The binder, an antibody Fv, covers a pair of strands, the turn between them and the neighbouring helices of a transcriptional regulator from Demequina lutea. Every structure and binding verdict here comes from computation, not measurement.

Target: MGILTVTHQARRADFTYLRDALGLTAGNLSQHLTVLEDAGLITVEKGYEGKRARTWVQLTRDGKQALRDEIATLKSLIGTIDGA

Starting design: VH: QVQLVQSGAEVKKPGASVKVSCKASGYNFDKSVISWVRQAPGQGIEWMGWIVAENGLSNYAQKVQGRVTMTTDRSTSTAYMDLRSLRSDDTAVYYCARSPIEDPYEESDEPDENVWGQGTTVTVSS VL: DVVMTQSPLSLPVTLGQPASISCRSSQSLLDSDGDLRLNWFQQRPGQSPRRLIYKASNRDSGVPDRFSGSGSGTDFTLKISRVEAEDVGFYYCMQDDAYYETFGGGTKVEIK

The predicted pose of the binder on its target:
């Protein structure tokens, strides 16, 4: 869920920002984005910044819910570790 | 092979217009940026503008904004630069140049070369 | 507006010796993708310009390895490790941000 977290914090993240923040190759990130888009968790918008092509990613409502569910799971796991 | 061939020399009077063509071959014309520059006699290179071939998005240098229009004809793989209200200081060699569209999301199979046309001499004299 | 300043304006060189051309921009050329948006062009007498270097340090295909580019932020250098007779001509730096392209004033390289 690194993609969902970074995209959520940025509100709208460009592809290069995600690639660099997550340490992924362009091909790996593109494959992950396709899976997330097919699952309805993100939208992918293509356009231009001046003469350069740009791709932006944004969470859908379902994507925000999936992220909230994952955070809740991690908080529970951290609580277990701290209680030990 | 990536190639740009420009139209022939033009002689114009002040106040006229000129339209220079730049025909491309050897790559997918739609996946390119065409830049236009000029070089006055004995002077350096001055950028005039660029156009994205597939969608017509363009930007022009401030000095020529309002007098220049850049267009493409995708069916003939040709870019055009139309300069209006010509003045004697528009006398120059005009070049087109091609680069691929840069897209970090999608790696391009297009040739990555920056390629230049042979130049078109435009002379503006009274 | 980005201003590009080249030095020297004229560079007489000896065959086989190194040569160096400087380019300075009025603002950083580091873009949001992490690329330095500085190019070097060669224009031989009577010819169209030819790109030698893109993104500060990458040689174009077919460019001899005696040409190298370096720099950071606002200061950039084109080096020719051993000048050959065919290297005579004008050299231009150029910034190309997403919106504008700006050339330096040029450097004339000639054999002394």
């Amino acid at each position: 869920m690194g993609i969902l977290t970074v995209t959520h914090q940025a509100r709208r993240a460009d592809f290069t920002y995600l690639r660099d923040a997550l340490g992924l190759t362009a091909g790996n990130l593109s494959q992950h984005l396709t899976v997330l888009e097919d699952a309805g968790l993100i939208t992918v918008e293509k356009g231009y910044e001046g003469k350069r092509a740009r791709t932006w990613v944004q969470l859908t409502r379902d994507g925000k819910q999936a992220l909230r569910d994952e955070i809740a799971t991690l908080k529970s796991l951290i609580g277990t570790i701290d209680g030990a | 092979q990536v190639q740009l061939v420009q139209s022939g020399a033009e002689v114009k009077k002040p106040g006229a217009s000129v339209k220079v063509s730049c025909k491309a071959s050897g790559y997918n014309f739609d996946k390119s940026v065409i830049s236009w520059v000029r070089q006055a006699p004995g002077q350096g290179i001055e950028w005039m503008g660029w156009i994205v071939a597939e969608n017509g998005l363009s930007n022009y240098a401030q000095k020529v904004q309002g007098r220049v229009t850049m267009t493409t004809d995708r069916s003939t793989s040709t870019a055009y630069m139309d300069l209006r209200s010509l003045r004697s200081d528009d006398t120059a060699v005009y070049y087109c140049a091609r680069s691929p569209i840069e897209d970090p999301y999608e790696e391009s199979d297009e040739p990555d070369e920056n390629v230049w046309g042979q130049g078109t001499t435009v002379t503006v004299s009274s | 507006d980005v201003v590009m300043t080249q030095s020297p304006l004229s560079l007489p060189v000896t065959l086989g010796q190194p040569a160096s051309i400087s380019c300075r921009s009025s603002q950083s050329l580091l873009d949001s993708d992490g690329d330095l948006r500085l190019n070097w062009f060669q224009q031989r007498p009577g010819q169209s310009p030819r790109r030698l270097i893109y993104k500060a340090s990458n040689r174009d295909s077919g460019v001899p390895d005696r040409f190298s580019g370096s720099g950071s932020g606002t200061d950039f250098t084109l080096k020719i490790s051993r000048v050959e007779a065919e290297d005579v001509g004008f050299y231009y730096c150029m910034q190309d941000d997403a919106y504008y392209e700006t050339f330096g004033g040029g450097t004339k390289v000639e054999i002394k």

Numbering is sequential along each chain. Binder residues are marked VH or VL, and unmarked residues are the target's. At the start, VH CDR-H2 lies against Y48, VH Y105 reaches F15, and VL carboxylates pair with K51, R52 and R54.

## Variant 1

With VH I101W and VL Y99S, the binder should bind less avidly than the starting design. The CDR-H3 tryptophan keeps isoleucine's contact with Y48 and adds A53, while the small CDR-L3 serine loses tyrosine's packing against E49 and G50. Either substitution could be responsible.

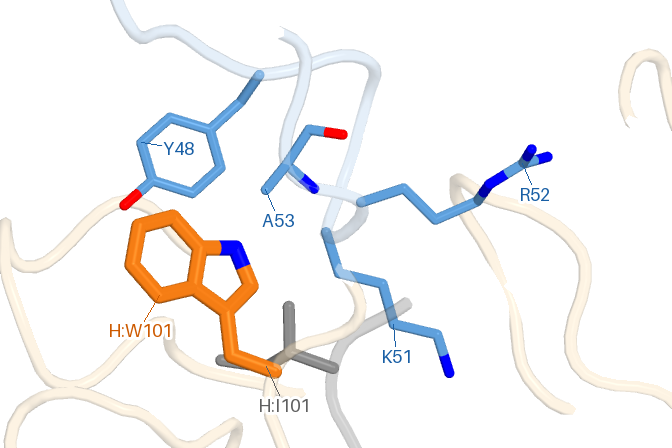
VH I101W near Y48 and A53, with the old side chain gray, the new one orange and target residues blue. These views use one predicted model apiece and draw its polar contacts as dashes; the text follows the consensus of the predictions, so the two can differ.

## Variant 2

Prediction places VH N55F with VH Y105I below the starting design. Phenylalanine in CDR-H2 gains packing on Y48, but the VH E54 hydrogen bond to Y48 disappears. Isoleucine keeps F15 and T55 yet loses S30 and K46, suggesting it is too short to replace the ring.

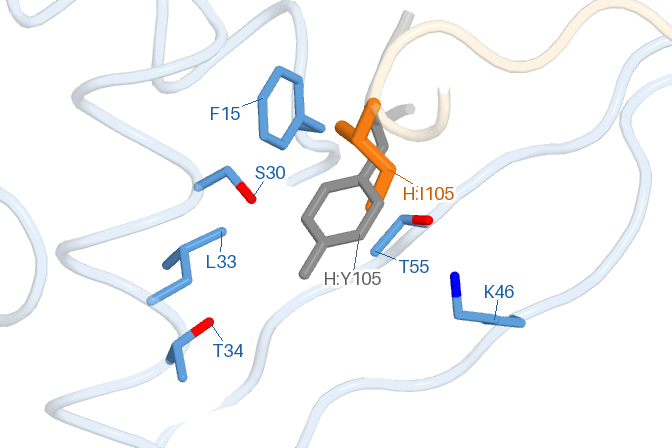
VH Y105I with F15, S30, K46 and T55.

## Variant 3

When VH E102W and VL D97E are introduced, predicted binding declines. Tryptophan loses glutamate's backbone hydrogen bond with A53, and the longer CDR-L3 acid merely grazes R52 instead of K51. CDR-H3 gains contacts elsewhere, but VH V52 leaves K51 and VL A98 leaves E49.

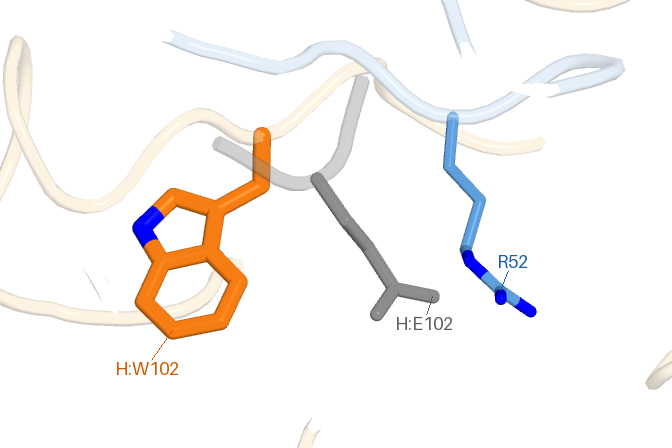
VH E102W beside R52.

## Variant 4

Pairing VH E102W with VL D97P seems, in the model, to give binding about as strong as the start. The A53 bond is lost again, and proline only brushes K51 and R52. VH D103 gains a K46 salt bridge and a T55 hydrogen bond. Only VL position 97 differs from variant 3, so proline appears to suit it better than glutamate here.

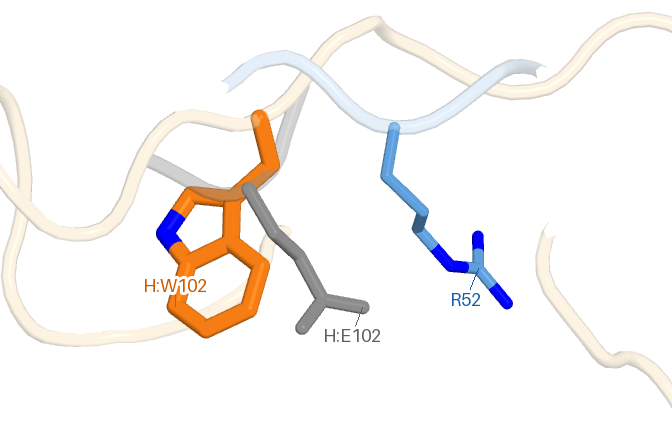
VH E102W and the target's R52.

## Variant 5

The predicted outcome for VH E54L with VH D103Y is a loss against the start. Leucine cannot keep glutamate's hydrogen bond to Y48. Tyrosine contacts A53 as aspartate did, but nearby VH Y105 loses S30 and K46, perhaps because the added bulk disturbs CDR-H3.

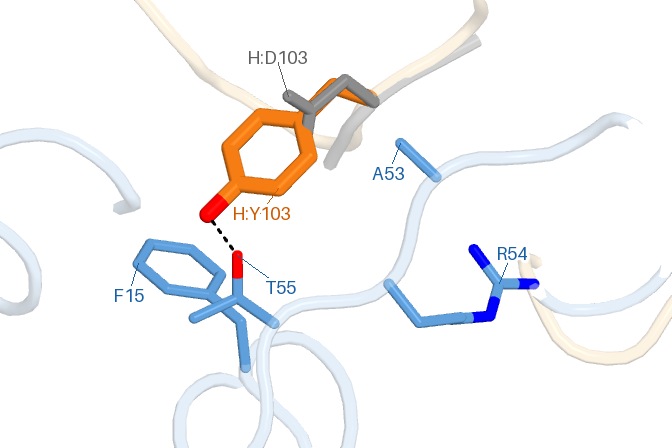
VH D103Y with F15, A53, R54 and T55.

## Variant 6

The sequence containing VH E102P and VL R37G is predicted to bind with unchanged tightness. Proline gives up the A53 backbone bond, while glycine removes a CDR-L1 positive charge close to R52. Relieved repulsion and a new salt bridge from VH D103 to K46 may offset the lost contacts.

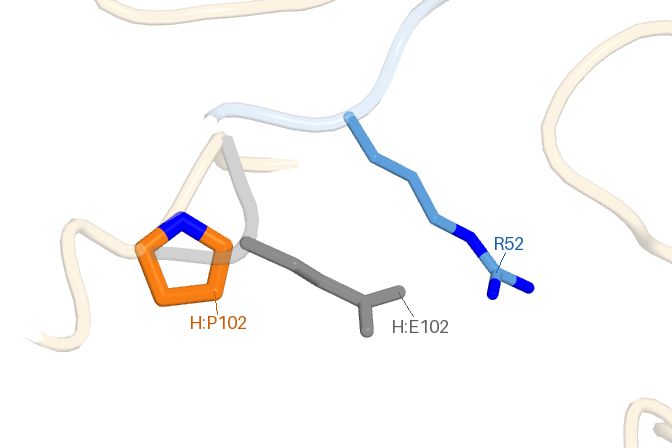
VH E102P next to R52.

## Variant 7

The binder with VL D31N and VL Y99L should bind about as avidly as the start. Neutral asparagine loses the R52 salt bridge, and leucine only skims G50 where tyrosine rested on E49 and G50. Neither original contact appears essential.

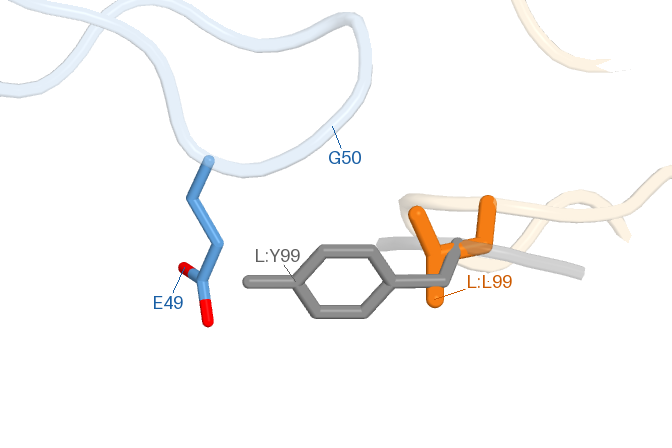
VL Y99L beside E49 and G50.

## Variant 8

VH E54M with VH Y105F is computed to be level with the start. Methionine drops the Y48 hydrogen bond, while phenylalanine keeps tyrosine's contacts with F15, S30, K46 and T55. The ring therefore seems to matter more than its hydroxyl, and the Y48 bond looks dispensable.

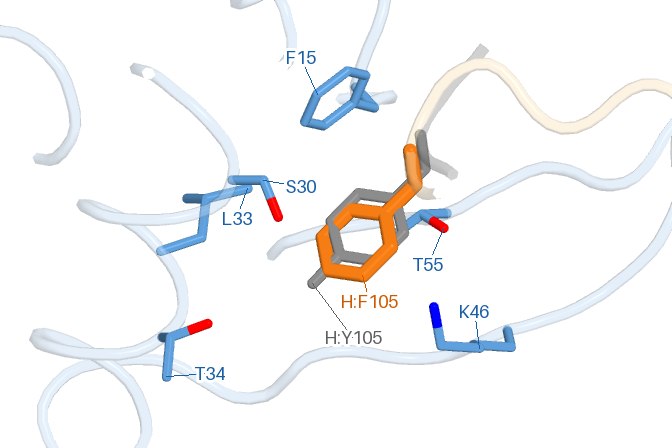
VH Y105F with F15, S30, K46 and T55.

## Variant 9

When VH V52I, VH Y105W and VL A98P are introduced, predicted binding improves. Isoleucine still covers Y48 and K51, and proline preserves the E49 contact and K51 backbone bond. Tryptophan trades K46 for the hydrophobic L33 and V44, while VH E107 gains a salt bridge to R19. The larger ring is a plausible contributor, though it is not tested alone. All three substitutions carry forward.

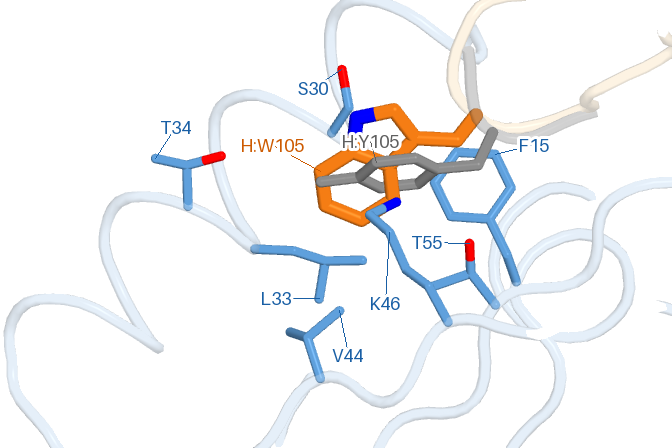
VH Y105W among F15, S30, L33, V44 and T55.

## Variant 10

Adding VH E106Y and VL Y100H appears to strengthen modelled binding over variant 9. Neither position, in CDR-H3 and CDR-L3 respectively, holds a steady target contact before or after, and the R19 salt bridge disappears. The contacts do not explain the gain. Both substitutions are kept.

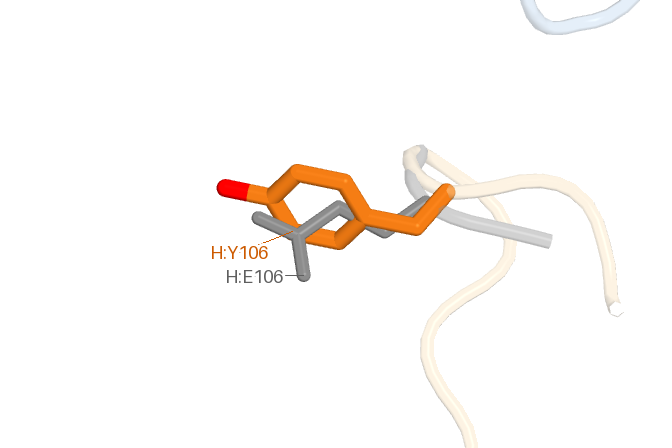
VH E106Y, with no target residue close enough to be drawn.

## Variant 11

For VH D103L with VL D96S, the predicted outcome is a large loss against variant 10. Leucine hardly reaches A53, on which aspartate rested, and serine swaps a backbone bond to R52 for a hydrogen bond to K51. VH W105 loses S30, L33 and V44, suggesting that CDR-H3 no longer seats its ring properly.

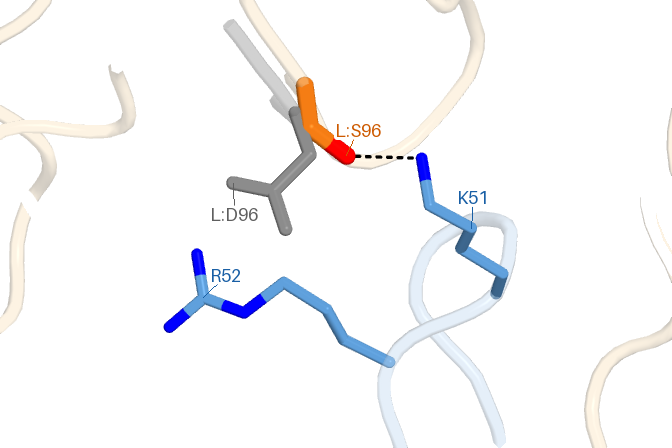
VL D96S beside K51 and R52.

## Variant 12

The sequence containing VH P104D and VH E107D is predicted to bind more tightly than variant 10. Where proline only grazed the target, VH D104 packs against F15, R54 and T55 and hydrogen bonds to T55 and the A53 backbone, despite lying near the like-charged D14. Unlike proline, it has a backbone NH to offer. The shorter VH D107 bonds to the backbone of A26 as well as G27, and VH W105 gains an S30 hydrogen bond and K46 packing. This network probably explains the gain, and the pair joins the best design so far.

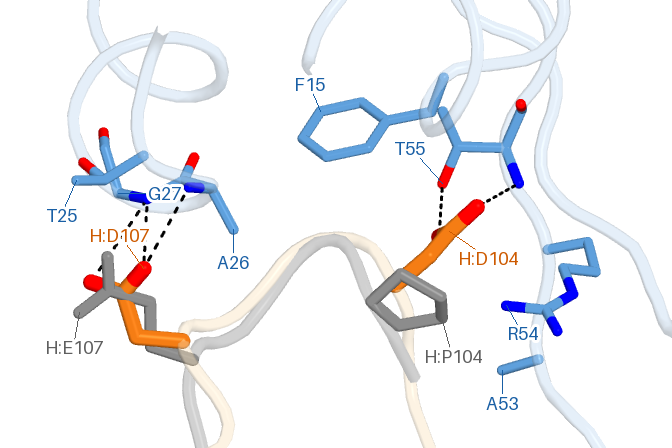
VH P104D and VH E107D with F15, A26, G27, A53, R54 and T55.

## Variant 13

With VH W50F and VL P98E, the binder should bind about as avidly as variant 12. The smaller CDR-H2 ring keeps K51 but loses G50. Glutamate retains the K51 backbone bond and adds an R52 salt bridge, but sits near the acidic E49, so the effects may cancel.

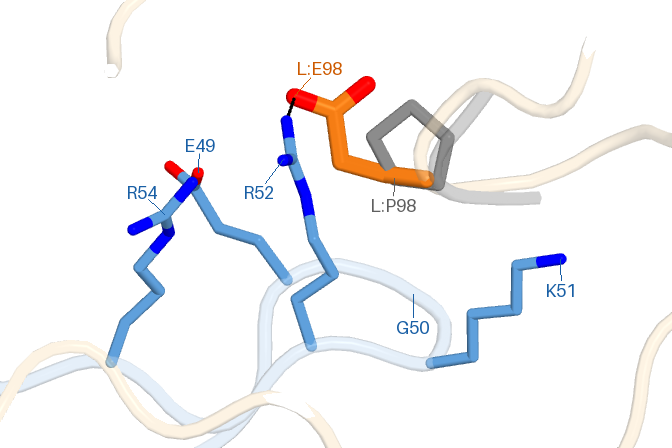
VL P98E with E49, K51 and R52.

## Variant 14

Prediction places VH N55Q with VH D103E far below variant 12. Glutamine gains packing on Y48 as the VH E54 hydrogen bond disappears. Glutamate keeps aspartate's charge and A53 contact, but neighbouring VH D104 loses its A53 backbone bond. Even a slightly longer side chain may unsettle this loop.

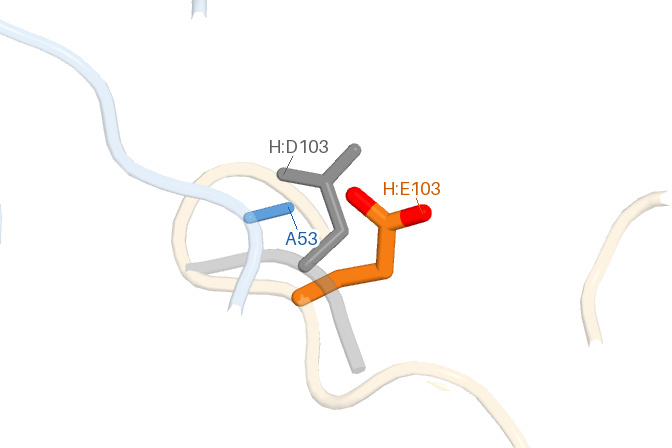
VH D103E beside A53.

## Variant 15

When VL D33W and VL D96L are introduced into variant 12, predicted binding holds steady. The CDR-L1 tryptophan replaces a T16 hydrogen bond and an R54 salt bridge with packing on T16, R52 and R54. Leucine loses the R52 backbone bond. This tolerance at VL position 96 hints that VH D103L was the costlier substitution in variant 11.

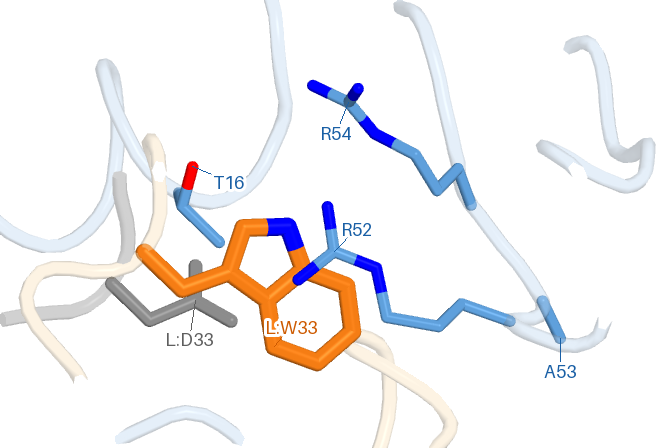
VL D33W with T16, R52 and R54.

## The resulting design

Variant 12 is the best overall, with a confidently modelled interface and predicted binding far stronger than the start. It carries VH V52I, P104D, Y105W, E106Y and E107D, plus VL A98P and Y100H.

Final design: VH: QVQLVQSGAEVKKPGASVKVSCKASGYNFDKSVISWVRQAPGQGIEWMGWIIAENGLSNYAQKVQGRVTMTTDRSTSTAYMDLRSLRSDDTAVYYCARSPIEDDWYDSDEPDENVWGQGTTVTVSS VL: DVVMTQSPLSLPVTLGQPASISCRSSQSLLDSDGDLRLNWFQQRPGQSPRRLIYKASNRDSGVPDRFSGSGSGTDFTLKISRVEAEDVGFYYCMQDDPYHETFGGGTKVEIK

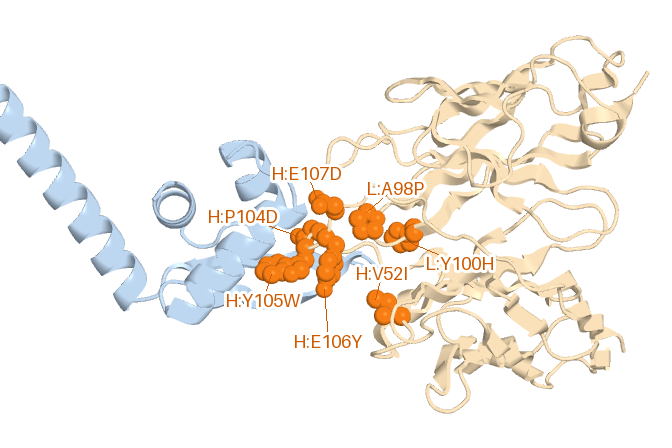
The final complex, with the target pale blue, the binder pale orange and side chains that differ from the start as orange spheres.

## What the target wants

The predictions favor an interface carried by CDR-H3: an aromatic ring at VH 105, with tryptophan reaching F15, L33 and V44, and short hydrogen-bonding aspartates at VH 104 and 107, facing T55 and the A26–G27 backbone. Around the turn, the favored design keeps hydrophobic CDR-H2 side chains against Y48 and K51, and VL carboxylates toward K51, R52 and R54, although VL D31 and VL D33 each appear replaceable.

The predictions argue against isoleucine at VH 105, enlarging VH N55 and, above all, replacing VH D103, where variants with tyrosine, leucine and glutamate all fare worse. Each of these comes with a second substitution, so the blame remains an inference.